# A minibinder against a B12-binding domain protein from Priestia

The target is a B12-binding domain-containing protein from Priestia, possibly just one domain of it. The site is a mostly helical surface mixing aromatic, aliphatic and acidic side chains, and the 94-residue binder meets it with three strands and their loops.

Target sequence: MIGSLERLTELLLSGNQDEAWNIVWKKRQQGFDTFYIFQQFISVSMAQIGMMWEEDEISVADEHLATTTCDYVLSRYQLCIRQEVIKNEKKRSVFVYRK

Starting binder: MNLAPVSFPRKKKKSDESAFRFVAVPFRVEDTDEDVKDELSKEGDFDDDIVEAVVELVDEAKEAGFSLIFITITENKNGEARIRAYAFNLADDN

Co-folded model of the target and the binder:
Amino acid sequence: MIGSLERLTELLLSGNQDEAWNIVWKKRQQGFDTFYIFQQFISVSMAQIGMMWEEDEISVADEHLATTTCDYVLSRYQLCIRQEVIKNEKKRSVFVYRK
Amino acid sequence: MNLAPVSFPRKKKKSDESAFRFVAVPFRVEDTDEDVKDELSKEGDFDDDIVEAVVELVDEAKEAGFSLIFITITENKNGEARIRAYAFNLADDN
């Protein structure tokens, strides 16, 4: 069984937004807190990609795709933790910033 | 795809031999400027202007009321460095 960290790395490199999201969100559903998921899962996976880049194992295009896929996952994460509830809670929100 | 990263492109001109870095680090609203600098130093030997830019992005996210900030730093083979900040409000993270 491929570990979830190796799988996330593969999914980020291939630009598979939905599956990268699924693996990350599964960690949340398993009870891991967000800082742990970011620090110990997403950051570690991106560090592996950075090493592959440094070792010339992947191209600039591969790295860009991985970064874009990671951005998708982070943006969706923000929405799914019910950011819309937060907009009124602290009297600060993305929409309020645009008024 | 719905990308809305806070991007801070800074022209890094460094070196012939280098120097690709790809770093992704989360910070909390409680982290001080010094905490941010210390954490970045563990991730790599970044130029001072990159470190200052990250500190500024984290401070901007704190002022906007976000509780967690995820910083990514990427460097191209051209020596250009790009800094992005993803800000999150984790009010329900109990």
């Amino acid at each position: 069984m491929i570990g979830s960290l190796e799988r996330l790395t593969e999914l980020l490199l291939s630009g598979n937004q939905d599956e990268a999201w699924n693996i990350v969100w599964k960690k949340r559903q398993q009870g891991f807190d967000t800082f742990y998921i970011f620090q110990q899962f997403i950051s570690v996976s991106m560090a592996q990609i950075g090493m592959m880049w440094e070792e010339d194992e992947i191209s600039v295009a591969d790295e860009h795709l991985a970064t874009t896929t990671c951005d998708y996952v982070l943006s969706r994460y923000q929405l799914c933790i019910r950011q819309e509830v937060i907009k009124n809670e602290k009297k600060r929100s993305v929409f309020v910033y645009r008024k | 795809m719905n990308l809305a990263p806070v991007s801070f492109p800074r022209k890094k001109k460094k070196s012939d031999e280098s120097a690709f870095r790809f770093v992704a680090v989360p910070f909390r609203v409680e982290d001080t400027d010094e905490d941010v600098k210390d954490e970045l130093s563990k991730e790599g030997d970044f130029d001072d202007d990159i470190v200052e830019a990250v500190v500024e992005l984290v401070d901007e996210a704190k002022e906007a009321g976000f509780s967690l900030i995820f910083i990514t730093i990427t460097e191209n083979k051209n020596g250009e460095a790009r800094i992005r900040a993803y800000a999150f409000n984790l009010a329900d993270d109990n």

All structures and binding effects here are model predictions, so experiments might show something different. Each mutant is compared with the reference, the best design up to that point. Replacements are always in the binder, and three-letter names denote target residues unless marked as the binder's.

## The middle strand and the Trp53 edge

The first mutant changes phenylalanine 70 to threonine and lysine 77 to tyrosine. The phenylalanine, on the second strand, lies against Phe38, Ile42, Ser43 and Leu74; the loop lysine meets Val60. Binding is predicted to be weaker, and no reliable pose emerges. Threonine may be too small for that hydrophobic patch, though either replacement could be responsible.

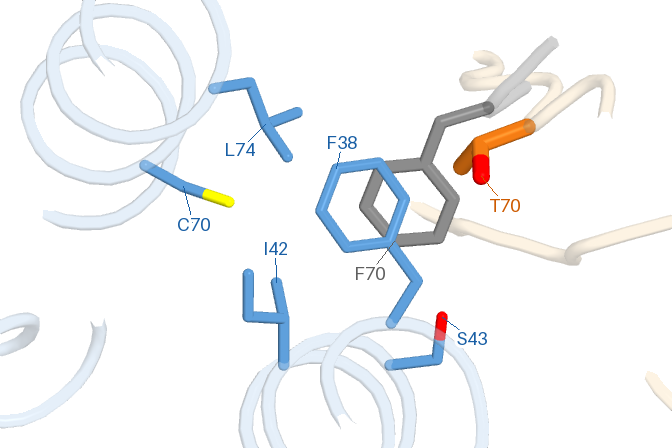
Phenylalanine 70 to threonine near Phe38, Ile42 and Leu74, with the old side chain gray, the new one orange and target residues blue. These views use one predicted model apiece and draw its polar contacts as dashes; the text follows the consensus of the predictions, so the two can differ.

Next come phenylalanine 20 to lysine, aspartate 31 to lysine and arginine 84 to histidine. Only the phenylalanine, in a loop, has a steady partner, Trp53. This mutant scores above the start and becomes the reference. The binder shifts: its Lys20 grazes Trp53 and Glu54, its Ala19 settles against Trp53, and its His84 hydrogen-bonds to Ser93. Position 31 stays unengaged. A positive charge may suit this acidic edge, but the three effects cannot be separated.

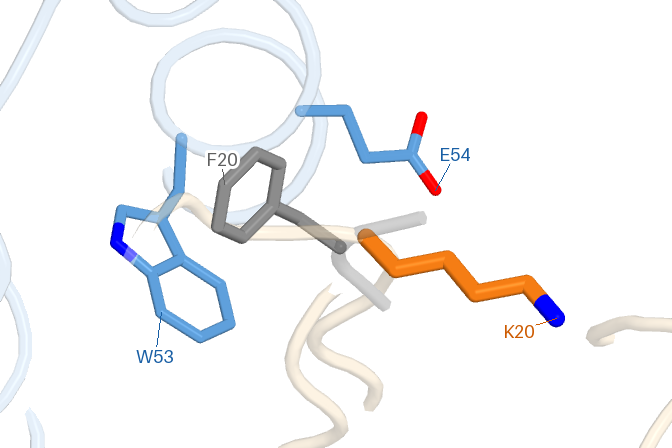
Phenylalanine 20 to lysine beside Trp53 and Glu54.

Arginine 21 to leucine and glutamate 75 to valine alter the first and second strands, where both old residues brush Trp53 and the arginine also skims Glu54. The predicted effect is strongly positive, and both are kept. In a shifted pose, both new residues make backbone hydrogen bonds to Trp53. The binder's Phe22 gains one to Glu54, while its Lys20 bonds to the Trp53 backbone and forms a salt bridge with Asp56. The nonpolar side chains probably help by seating the strands.

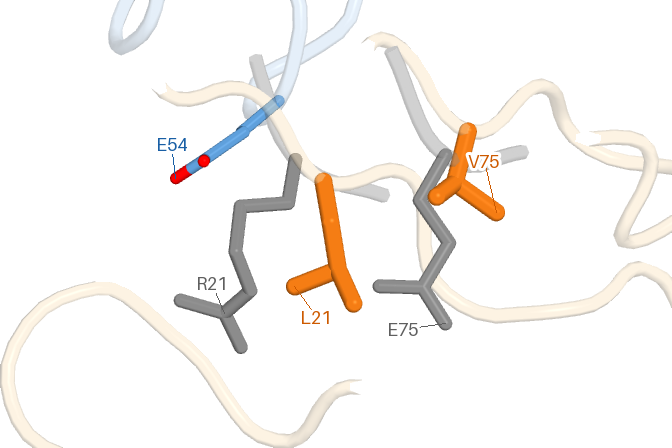
Arginine 21 to leucine and glutamate 75 to valine, with Glu54.

Leucine 3 to tyrosine is paired with leucine 21 to tryptophan. The former leucine just reaches Tyr97 and Arg98; the latter holds a backbone bond to Trp53. The mutant is predicted to bind much more weakly. The tyrosine finds no steady partner, the tryptophan only grazes Trp53 and Glu54, and binder positions 21, 75 and 76 lose their hold on Trp53. The bulky ring may unseat this edge.

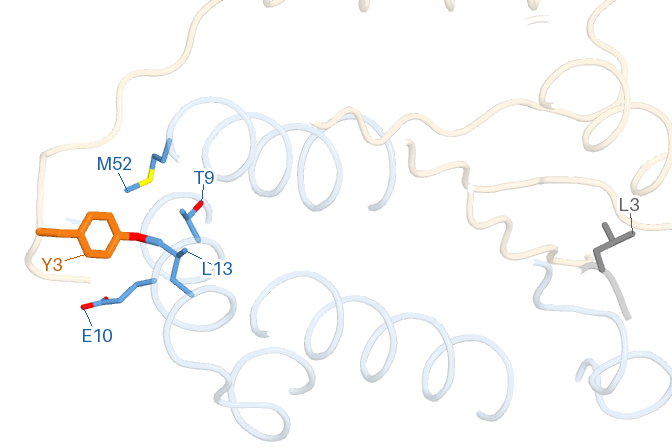
Leucine 3 to tyrosine, with the old binder laid onto the new pose, near Thr9, Glu10, Leu13 and Met52.

## The hydrophobic face around Phe38

Leucine 3 to valine, phenylalanine 66 to leucine and phenylalanine 70 to methionine come together. The old residues respectively skim Tyr97 and Arg98, rest on Val94, and cover Phe38, Ile42 and Leu74. The result scores far below the reference. Methionine keeps the same partners, but positions 3 and 66 disengage, and binder residues 20 and 21 lose their bonds at the Trp53 edge. A flexible chain may fix the pose less well than a ring.

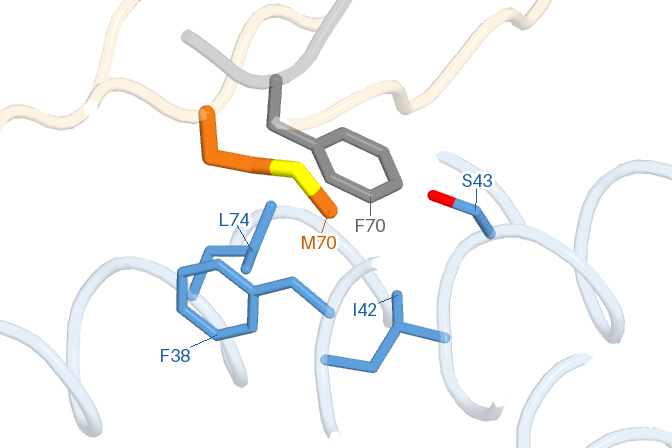
Phenylalanine 70 to methionine among Phe38, Ile42, Ser43 and Leu74.

Another mutant carries leucine 68 to glutamate and isoleucine 83 to valine. The leucine, on the second strand, sits against Phe35 and Phe38; the isoleucine has no steady target contact. The predicted effect is strongly negative, with no dependable pose. Burying a carboxylate against aromatic rings is the likelier cause.

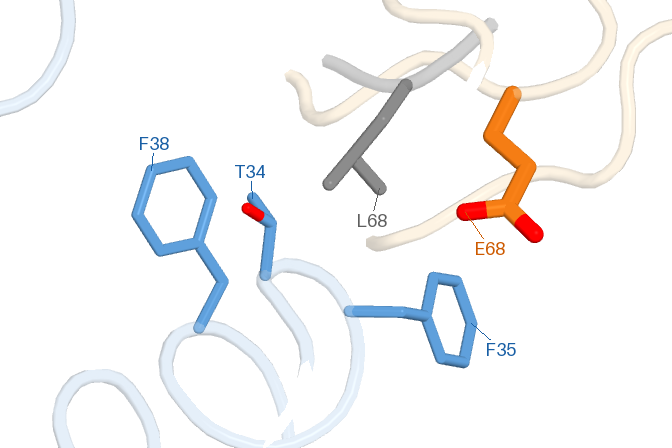
Leucine 68 to glutamate beside Thr34, Phe35 and Phe38.

Alanine 4 to valine accompanies alanine 24 to valine. The former hardly reaches Tyr97 and Arg98, while the latter, on the first strand, touches Met46 and bonds to Ser43 through its backbone. Predicted binding is much weaker, and the model cannot place the binder with confidence. Position 24 may lie too close to the helix for a branched side chain.

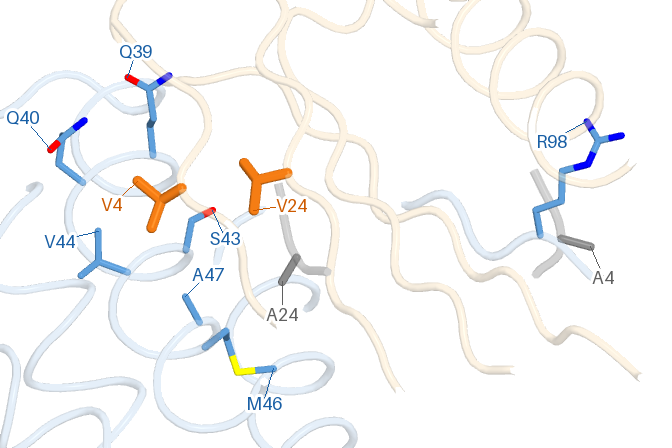
Alanine 24 to valine and alanine 4 to valine, laid onto the earlier design's pose, with Ser43, Met46, Ala47 and Arg98.

Proline 26 to alanine and phenylalanine 70 to leucine both concern Phe38. The proline also meets Phe35 and Gln39, the phenylalanine Ile42 and Leu74. This mutant scores far below the reference and has no convincing pose. Shrinking both side chains plausibly leaves the patch underfilled.

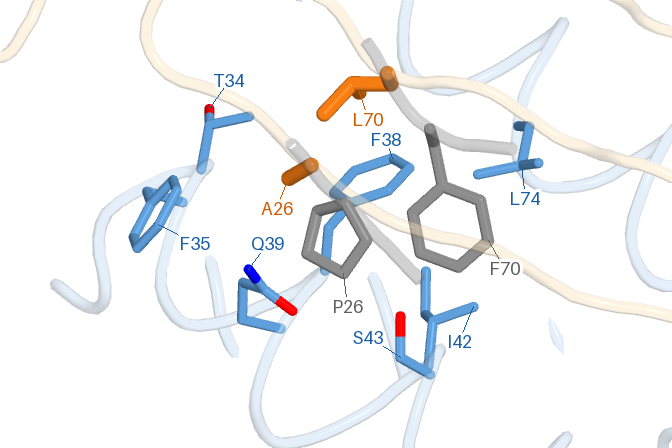
Proline 26 to alanine and phenylalanine 70 to leucine, with Phe35, Phe38, Gln39, Ile42 and Leu74.

## The rims of the site

Leucine 21 to lysine comes with threonine 74 to serine. The leucine has its backbone bond to Trp53; the threonine, on the second strand, contacts Trp53 and hydrogen-bonds to Glu63. The mutant is predicted to bind more weakly. Both new residues make only glancing contacts, and binder positions 75 and 76 leave Trp53, despite some new packing elsewhere. Leucine's nonpolar bulk or threonine's methyl group may help hold this rim in place.

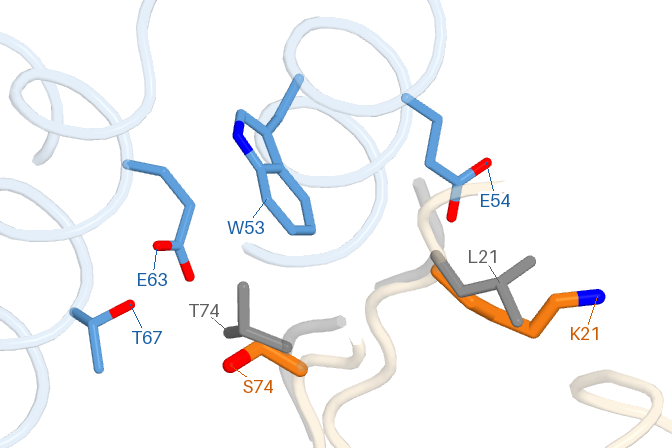
Threonine 74 to serine and leucine 21 to lysine, with Trp53, Glu54, Glu63 and Thr67.

Methionine 1 to phenylalanine and leucine 90 to valine change loop residues that respectively brush Phe95 and lean on Thr34. The predicted effect is strongly negative. The phenylalanine has no steady partner and valine still meets Thr34, yet hydrogen bonds to Trp53, Glu54 and Glu63 disappear. The local contacts do not explain this.

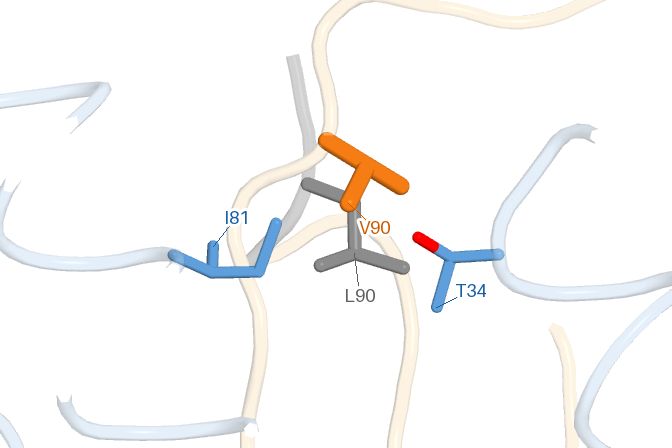
Leucine 90 to valine near Thr34 and Ile81.

Methionine 1 to phenylalanine returns with phenylalanine 22 to asparagine and leucine 68 to methionine. In the reference, the ring at 22 covers Met46, Gly50 and Thr67, its backbone bonds to Glu54, and the leucine meets Phe35 and Phe38. Much weaker binding is predicted. Methionine 68 keeps those partners and position 1 skims the target's tail, but the asparagine turns to Glu63, and binder residues 20 and 21 lose their bonds. Uncovering the Met46 surface is probably costly.

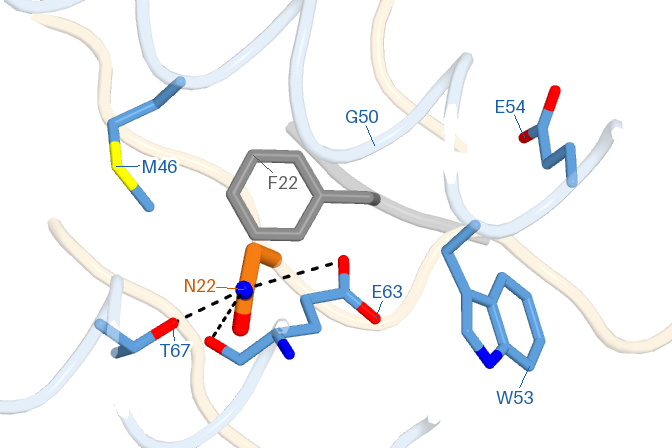
Phenylalanine 22 to asparagine, with Met46, Gly50, Glu54, Glu63 and Thr67.

The next mutant combines leucine 21 to asparagine, arginine 82 to methionine and tyrosine 86 to leucine. The leucine bonds to Trp53. On the third strand, the arginine pairs with Glu63, and the tyrosine hydrogen-bonds to Asp71 while touching Leu74 and Ser75. It scores far below the reference. Asparagine meets Trp53 without the bond, methionine has no steady partner, and the new leucine contacts Leu74 and Gln78. Neither third-strand replacement can bond to a carboxylate through its side chain, which likely contributes.

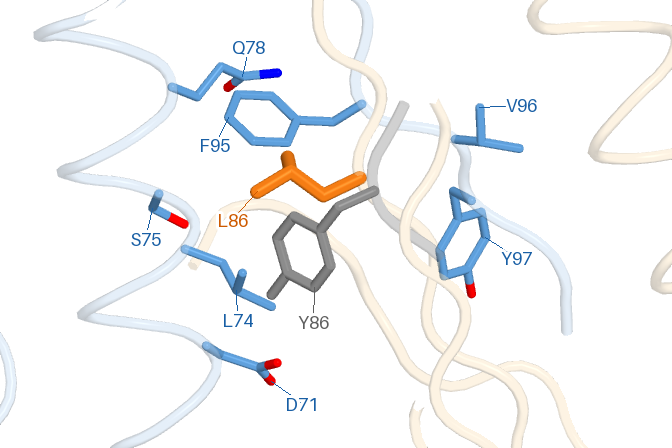
Tyrosine 86 to leucine, with Asp71, Leu74, Ser75 and Gln78.

Lysine 20 to phenylalanine restores the starting residue, alongside alanine 87 to isoleucine. The lysine engages Trp53 and Asp56; the alanine's backbone bonds to Gln78. The predicted effect is strongly negative. Isoleucine keeps that bond, but the phenylalanine moves to Val60 and His64, and binder residues 21 and 22 lose their backbone bonds. This again suggests that the edge prefers lysine.

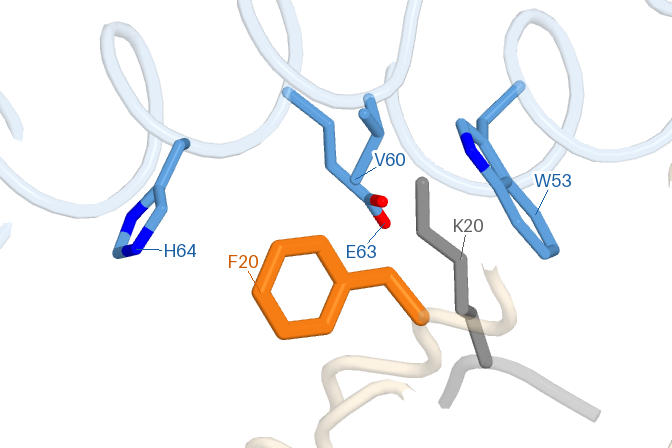
Lysine 20 to phenylalanine, with the old binder laid onto the new pose, near Trp53, Val60, Glu63 and His64.

## The central strands and outer loops

Alanine 24 to serine and phenylalanine 70 to tyrosine each add a hydroxyl. The alanine meets Ser43 and Met46, the phenylalanine Phe38, Ile42 and Leu74. The mutant is predicted to bind more tightly and becomes the reference. Both positions keep their partners. As the pose shifts, the binder's Phe22 trades Thr67 for Trp53, its His84 packs against Asp71 and its Phe88 against Leu74, while its Tyr86 loses the Asp71 hydrogen bond. Staying small at 24 and aromatic at 70 probably preserves the fit; neither hydroxyl has an evident partner that explains the gain.

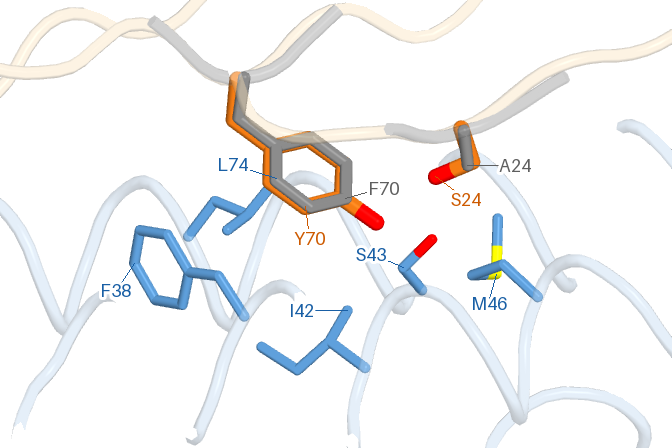
Phenylalanine 70 to tyrosine and alanine 24 to serine, with Phe38, Ile42, Ser43, Met46 and Leu74.

Leucine 3 to serine, leucine 90 to aspartate and alanine 91 to proline all lie in loops, and only leucine 90 has a steady partner, Thr34. Predicted binding is essentially unchanged, so the reference stays. Proline reaches Ile81 and the binder's Asp92 bonds to the Thr34 backbone, but both aspartates approach Asp33. Repulsion may cancel the gains.

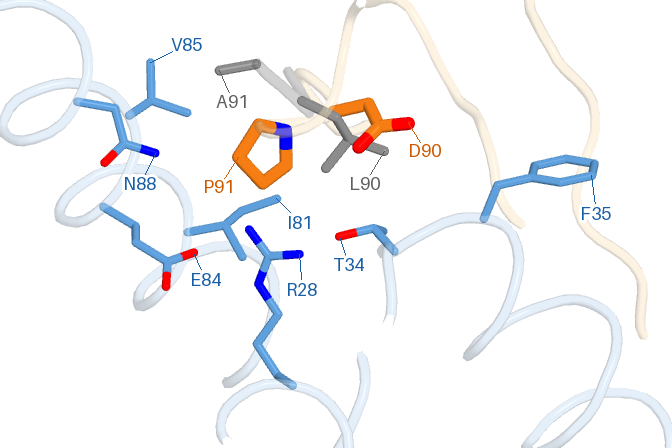
Leucine 90 to aspartate and alanine 91 to proline near Thr34, Phe35 and Ile81.

Proline 5 to alanine joins threonine 72 to phenylalanine. The proline has no steady contact, and the threonine, on the second strand, just reaches Thr67. This mutant scores far below the reference. The new ring meets Met46, Thr67 and Cys70, and the alanine engages Val94 and Phe95, but binder positions 21 and 74 lose their hold on Trp53 and Glu63. The ring may wedge the strands out of position.

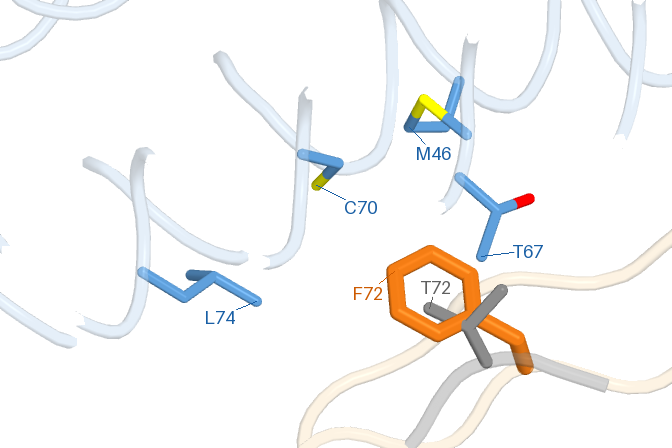
Threonine 72 to phenylalanine among Met46, Thr67, Cys70 and Leu74.

Leucine 90 to aspartate and alanine 91 to proline recur with glutamate 30 to serine. Again, only the leucine has a steady contact, with Thr34. The predicted effect is neutral, and the reference stands. Aspartate grazes Thr34 and Phe35, proline meets Ile81, and serine stays unengaged. New backbone bonds to Val94 and Val96 bring no evident benefit.

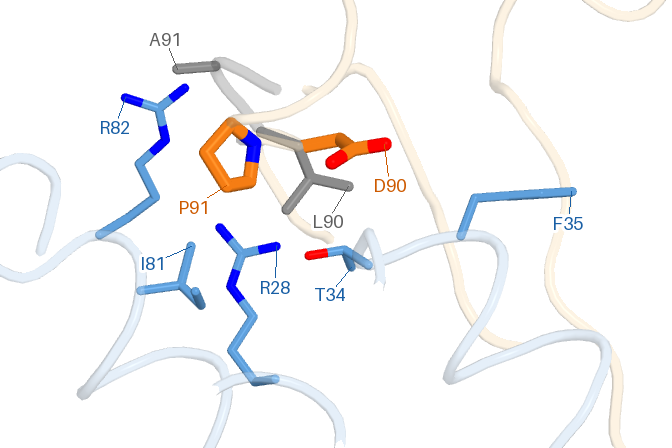
Leucine 90 to aspartate and alanine 91 to proline, with Thr34, Phe35, Ile81 and Arg82.

## The interface as a whole

The best design carries Lys20, Leu21, Ser24, Lys31, Tyr70, Val75 and His84 as its replacements. It is predicted to bind much more tightly than the start, with a confidently modelled interface.

Final binder: MNLAPVSFPRKKKKSDESAKLFVSVPFRVEKTDEDVKDELSKEGDFDDDIVEAVVELVDEAKEAGFSLIYITITVNKNGEARIHAYAFNLADDN

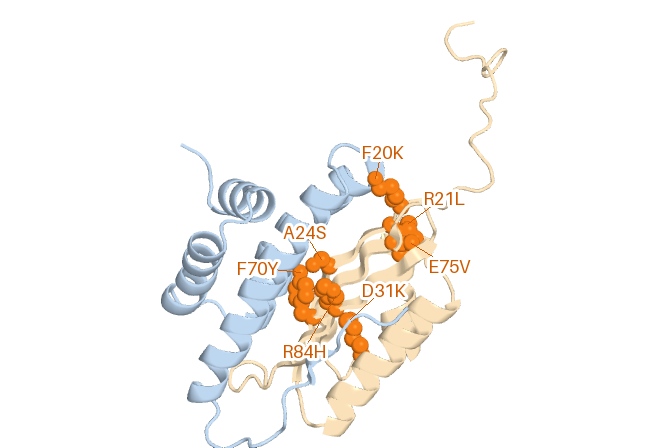
The final complex, with the target pale blue, the binder pale orange and side chains that differ from the start as orange spheres.

Since replacements came in groups, individual preferences are inferences. Over the target's Phe35, Phe38, Ile42 and Leu74, the predictions favor close nonpolar packing from the binder's Pro26, Leu68, Phe88 and an aromatic ring at 70. Beside Met46, they favor a ring at 22 and a small residue at 24.

At the Trp53 edge, they favor the binder's Lys20 paired with Asp56, with its Leu21 and Val75 supporting backbone hydrogen bonds. The target's Glu63 calls for polar partners, here the binder's Thr74 and Arg82, and Asp71 is met by the binder's His84 and Tyr86.

The predictions argue against negative charge at 68, branching at 24, a large ring at 21 or 72, and smaller side chains at 22 or 70. Extra contacts with the target's tail do not appear to make up for losing the hydrogen bonds around Trp53.